The target is a hydrogenase nickel incorporation protein from Thermoprotei, or possibly one domain of it. Its binding site combines a C-terminal strand, the neighboring N-terminal helix and a largely helical patch of hydrophobic and acidic residues.

Target sequence: MHEWALAEAVARTVEELVVKGRDVREVEVVLGELQAVDEGVFELALKELFEEMRREKGIDVQGFKITREKAAFKCQVCGHTWTLEEWPVKEEFREAVHFVPEVVHSHYSCPRCGSRDFEITAGRGVKVRVI

Starting minibinder, 76 residues: NIEEVWVGNEAALKHVPKAILILYRLLLASGEYTLEEIYEILEEVISRFFRNAMGMSAEEARKEAKRIVKEVLENQ

Predicted structure:
Amino acid sequence: MHEWALAEAVARTVEELVVKGRDVREVEVVLGELQAVDEGVFELALKELFEEMRREKGIDVQGFKITREKAAFKCQVCGHTWTLEEWPVKEEFREAVHFVPEVVHSHYSCPRCGSRDFEITAGRGVKVRVI
Amino acid sequence: NIEEVWVGNEAALKHVPKAILILYRLLLASGEYTLEEIYEILEEVISRFFRNAMGMSAEEARKEAKRIVKEVLENQ
């Protein structure tokens, strides 16, 4: 269960921050567009794990929200930037990209100059922000 | 006050072999690449994953990518 494993990683991260002395009241989870996550399943998992954290460990996360981060790329040769909306991943590669975003480097090139020397600049992975 | 922490990178590691197999089959089916070129593409992709997700140096990432790609494809 990919969503549950990810939610457990978020909860563990929050717990570790509290143990280190952070005053964690609210949590924002930023889902990168390159991560294939069922947000509904993920949200339910987080809700349950945060409830367990309160009940079992006395850590009271007051609220959380889930936000999306668009994938973005930048050509290292000509400096052009683009998004998946402007230059989609080919359908047959989509599953592999969802497992390993760097698969984009196997078939994707700068739409402006054709260079394959580009970097993923946003939307890779999952981030936890605590407030 | 805001702390950003990346999560799920170790979970993604479990899927690396599957991604290698999927990509290998796609590249092979295209008919556009020699086997040597396919290995080079796979190694570059996985090397970038190790740098980005695991924080490896370029040298360490390249060595580990070569090892894993070889292991996955030779155990087909």

The binder's strand pairs with the target's through backbone hydrogen bonds to target Val126, Val128 and Val130, while its first two helices cover the patch from target Glu92 to Ser106. Each step edits the parent sequence, meaning the best design so far. All structures and outcomes are computed rather than measured, and may be mistaken.

The first step, Val45Tyr in the binder's second helix, is predicted to impair binding severely. Valine nestles among target Glu102, Val103, His105 and Ser106. The variant cannot be placed reliably on the target, so its contacts are unknown, but the ring is probably too large for this space. Valine stays.

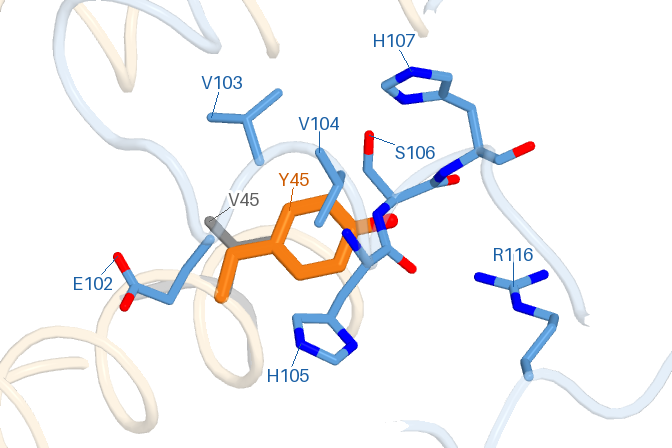
Val45Tyr is overlaid on the parent's pose, with the old side chain gray, the new one orange and target residues, including Glu102, Val103, His105 and Ser106, blue. The close-ups each come from a single predicted structure, whose polar contacts are dashed; only those that persist from model to model count as bonds in the text.

With Ala53Tyr, farther along that helix, the modelled interface deteriorates. Alanine only grazes target Arg124, whereas tyrosine rests against it. However, binder Asn52 loses its packing against target Glu102, and binder Lys18 its salt bridge to target Glu95. The added contact may not repay these disturbances, and the edit is dropped.

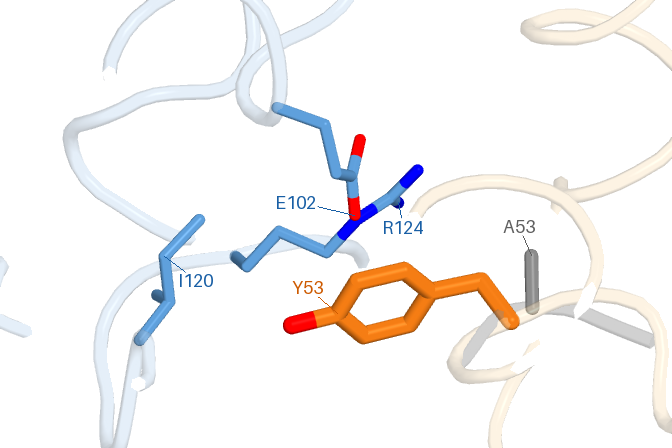
Ala53Tyr is shown with target Glu102, Ile120 and Arg124.

Next door, Asn52Gln is expected to hurt. Asparagine lies against target Glu102 and Arg124 and hydrogen-bonds to Glu102. Glutamine, one methylene longer, trades these contacts for a hydrogen bond to target Glu119. The shorter amide seems better matched to the site and is retained.

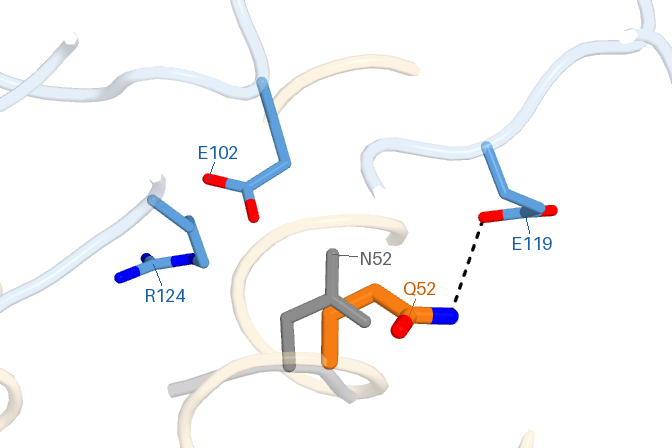
Asn52Gln appears beside target Glu102, Glu119 and Arg124.

Combining Glu3Gln in the strand with Arg48Gly in the second helix is predicted to destabilize the complex. Gln3 keeps the backbone pairing with target Val130 but, being neutral, loses the salt bridge to target Arg22. Gly48 gives up arginine's salt bridge to target Glu119 and nearly all its contact with Glu102 and His105. Either edit could be responsible, and neither is kept.

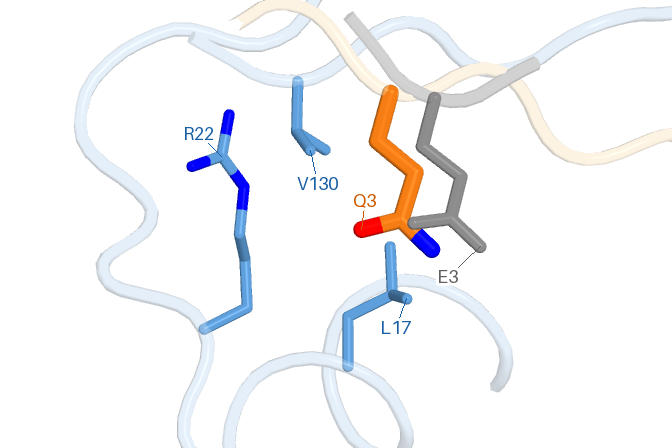
Glu3Gln is drawn with target Leu17, Arg22 and Val130.

The Arg48Tyr variant is predicted to bind more weakly than the parent sequence. The ring still lies against target Glu102 and His105 but cannot form the salt bridge to Glu119. This suggests that positive charge matters in such acidic surroundings, and arginine remains.

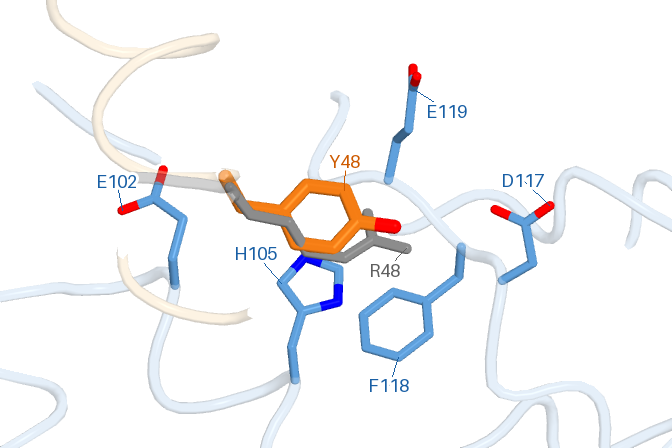
Arg48Tyr is shown near target Glu102, His105 and Glu119.

Val45Thr is predicted to impair binding. Threonine resembles valine in shape but replaces a methyl with a hydroxyl. It keeps contact with target Glu102 and Val103 while losing His105 and Ser106, so the position appears to favor a nonpolar side chain as well as a compact one. The parent sequence is unchanged.

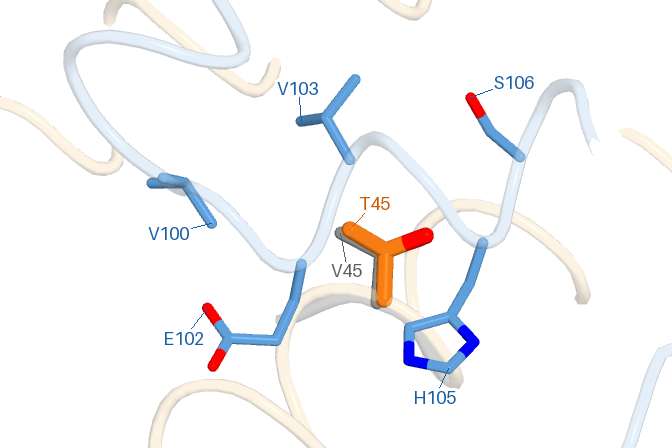
Val45Thr sits among target Val100, Glu102, Val103, His105 and Ser106.

The next step, Arg48Phe, is expected to hurt and is set aside. Like tyrosine, phenylalanine preserves contact with target Glu102 and His105 but forfeits the Glu119 salt bridge. With or without a hydroxyl, a ring apparently cannot stand in for the charge.

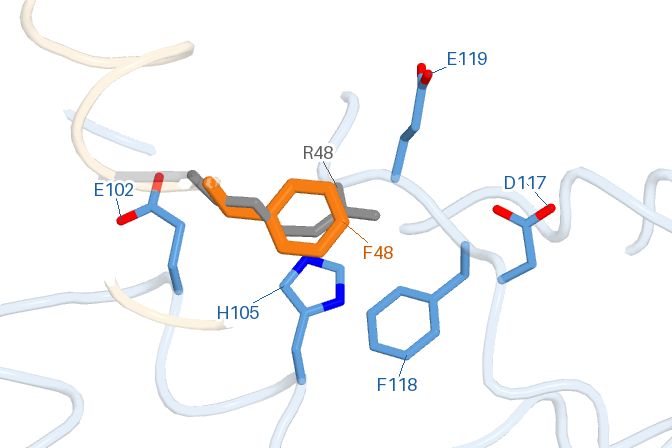
Arg48Phe is pictured with target Glu102, His105 and Glu119.

With Trp6Asp in the binder's strand, the modelled interface improves. Tryptophan spreads across target Arg124, Gly125, Val126 and Lys127, while aspartate only brushes the last two. Binder Val7 also loses contact with target Val10, and binder Lys18 its bridge to target Glu95. Binder Asn1 gains a backbone hydrogen bond to target Arg22, but this also appears in rejected variants, so the contacts do not explain the gain. A negative charge may simply suit the nearby arginine and lysine. Asp6 enters the parent sequence.

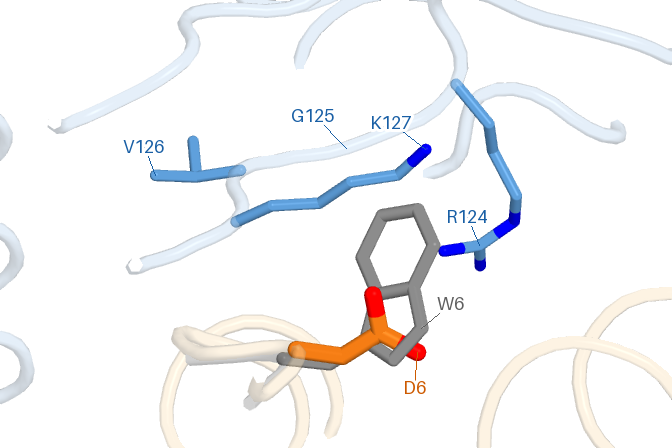
Trp6Asp is shown alongside target Arg124, Gly125, Val126 and Lys127.

At the binder's N-terminus, Asn1Asp leaves predicted binding essentially unchanged. Both residues make the backbone hydrogen bond to target Arg22, which presumably depends little on the side chain. Asparagine stays.

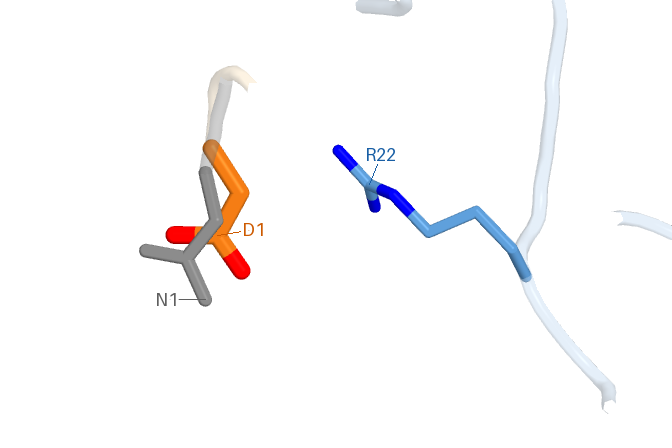
Asn1Asp appears with target Arg22.

Together, Glu4Asp in the strand and Val45Ile in the second helix are predicted to destabilize the complex. Both keep their partners: Asp4 touches target Lys127 and forms the salt bridge to Arg129, and Ile45 meets the same residues as valine. Yet binder Glu3 loses its backbone hydrogen bond to target Val130, and binder Phe49 its contact with target Glu102. The shorter acid or the bulkier isoleucine may shift the binder, and both are discarded.

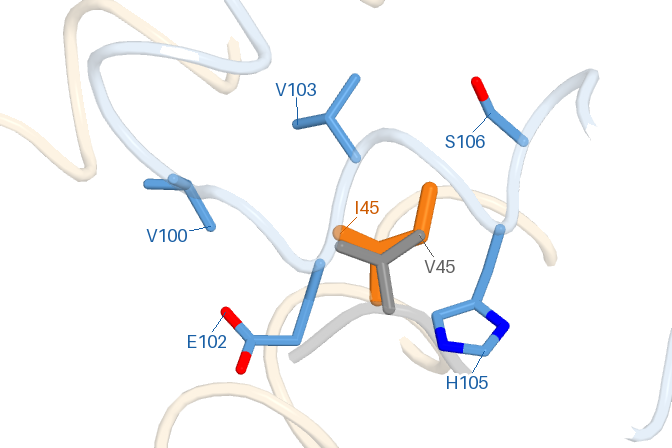
Val45Ile is drawn among target Val100, Glu102, Val103, His105 and Ser106.

His15Tyr, in the binder's first helix, is predicted to improve binding. Histidine contacts only target Phe99, whereas tyrosine also reaches target His2 and hydrogen-bonds to its backbone. The longer aromatic side chain probably helps by linking the helical patch to the target's N-terminus. Tyr15 is carried forward.

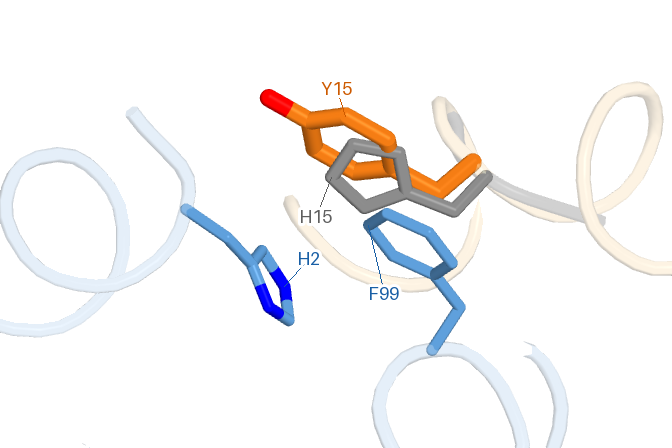
His15Tyr is shown with target His2 and Phe99.

Back in the strand, Glu3Val makes little difference to the modelled interface. Valine loses the salt bridge to target Arg22 but lies against Arg22 and Val130, and the backbone pairing survives. Packing and valine's preference for strands may offset the lost charge. The parent sequence keeps Glu3.

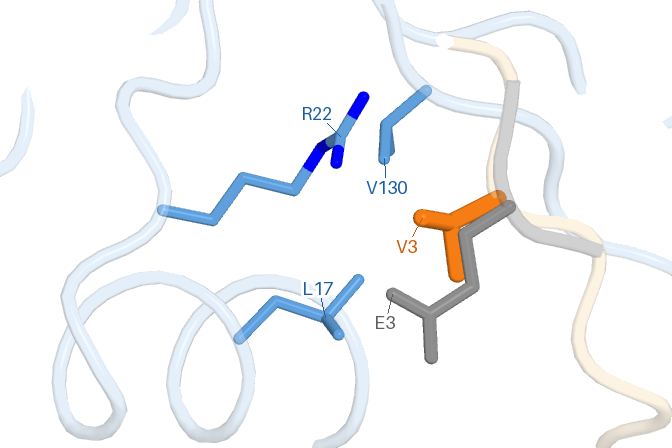
Glu3Val appears beside target Leu17, Arg22 and Val130.

With Leu23Phe in the first helix, the design is predicted to bind far more weakly. Leucine fits against target Phe93, Val103 and Ser106, and phenylalanine exchanges Phe93 for His107. Binder Ile41 and Val45 both lose target Ser106, and Val45 also loses His105, as though the ring pries the second helix away. The bridge from binder Lys18 to target Glu95 returns, but the edit is rejected.

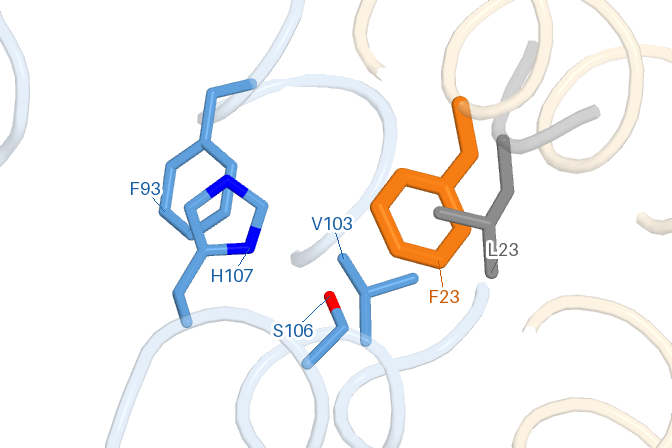
Leu23Phe is pictured with target Phe93, Val103, Ser106 and His107.

Pairing Glu4Asp with Lys18Glu in the first helix is expected to hurt. Asp4 keeps its bridge to target Arg129 but leaves Lys127. Glu18 still touches target Phe99 but brings a like charge close to Glu95. Hydrogen bonds from binder Glu3 and Arg48 to the backbones of target Val130 and Phe118, respectively, also disappear. Repulsion and poorer strand pairing are both plausible causes, and neither edit is kept.

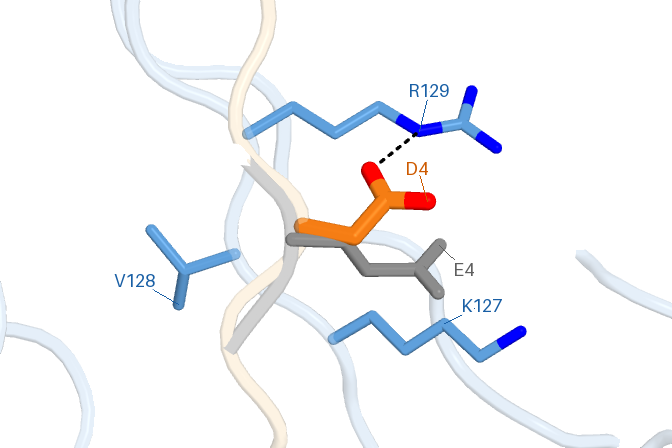
Glu4Asp is shown with target Lys127, Val128 and Arg129.

Ala11Val and Leu26Ile, both in the first helix, are together predicted to stabilize the complex. Alanine scarcely reaches target Ala5, while valine makes hydrophobic contact with Ala5 and Leu6. Isoleucine keeps leucine's partners, target Glu92 and Phe93, and binder Asn52 loses contact with target Arg124. Val11 offers the more visible explanation, but neither edit is tested alone. Both join the parent sequence.

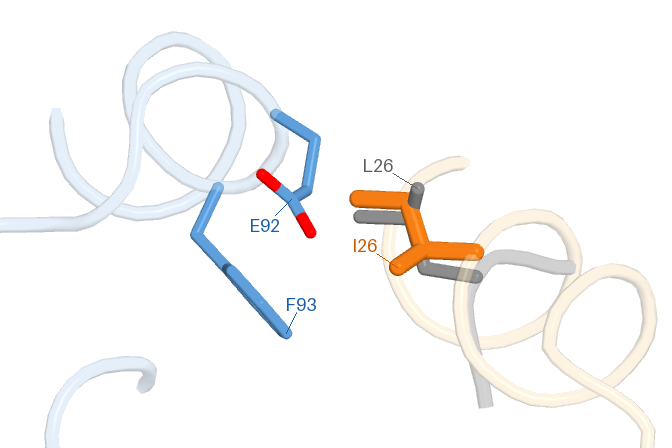
Leu26Ile is drawn next to target Glu92 and Phe93.

With Asp6Glu in the strand and Ala12Thr in the first helix, predicted binding holds about level. Glu6 reaches target Arg124 to form a salt bridge, and Thr12 makes fuller contact than alanine with target Val100. Meanwhile, binder Val7 loses target Ala9, and binder Tyr15 its hydrogen bond to target His2. Gains and losses may cancel, and the pair is not adopted.

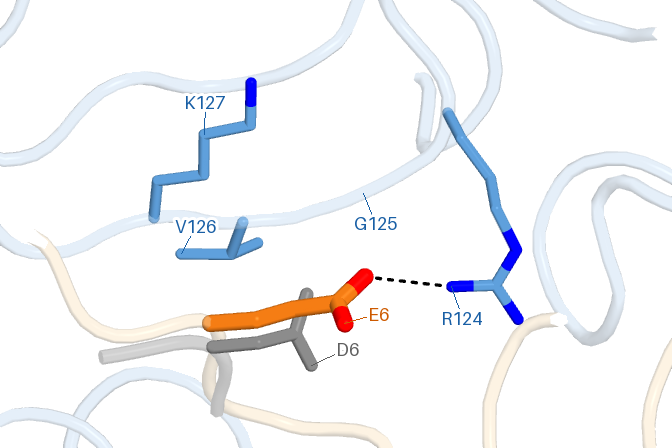
Asp6Glu appears with target Arg124, Gly125, Val126 and Lys127.

The best design carries Trp6Asp, Ala11Val, His15Tyr and Leu26Ile. Its interface is modelled with confidence, and it is predicted to bind much more tightly than the starting design.

Final sequence: NIEEVDVGNEVALKYVPKAILILYRILLASGEYTLEEIYEILEEVISRFFRNAMGMSAEEARKEAKRIVKEVLENQ

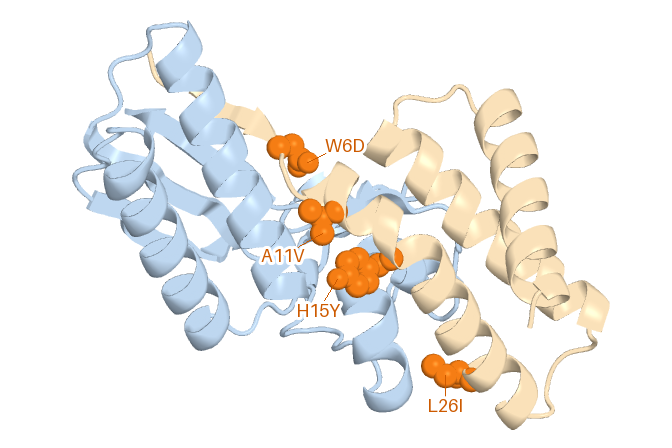
The final complex shows the target in pale blue and the binder in pale orange, with side chains that differ from the start as orange spheres.

The predictions favor a binder whose backbone pairs with target Val126, Val128 and Val130, with binder Val5 and Val7 against the target's N-terminal helix. Beside the basic residues of the target's strand, they favor glutamate at binder position 4 and an acid over tryptophan at 6, while positions 1 and 3 tolerate the single edits tried. In the first helix, they favor Tyr15 spanning target His2 and Phe99, and aliphatic side chains at 11, 22, 23 and 26, with Val11 and Ile26 supported only as a pair. In the second, they favor a compact, nonpolar Val45, a positive Arg48 facing target Glu119, and the short amide of Asn52 at target Glu102.

Above all, the predictions argue against aromatic rings at binder positions 23 and 45. They also disfavor threonine at 45, uncharged residues at 48, glutamine at 52 and tyrosine at 53. Asp4, Glu18 and Ile45 are suspect, though each appears only in combination with another edit.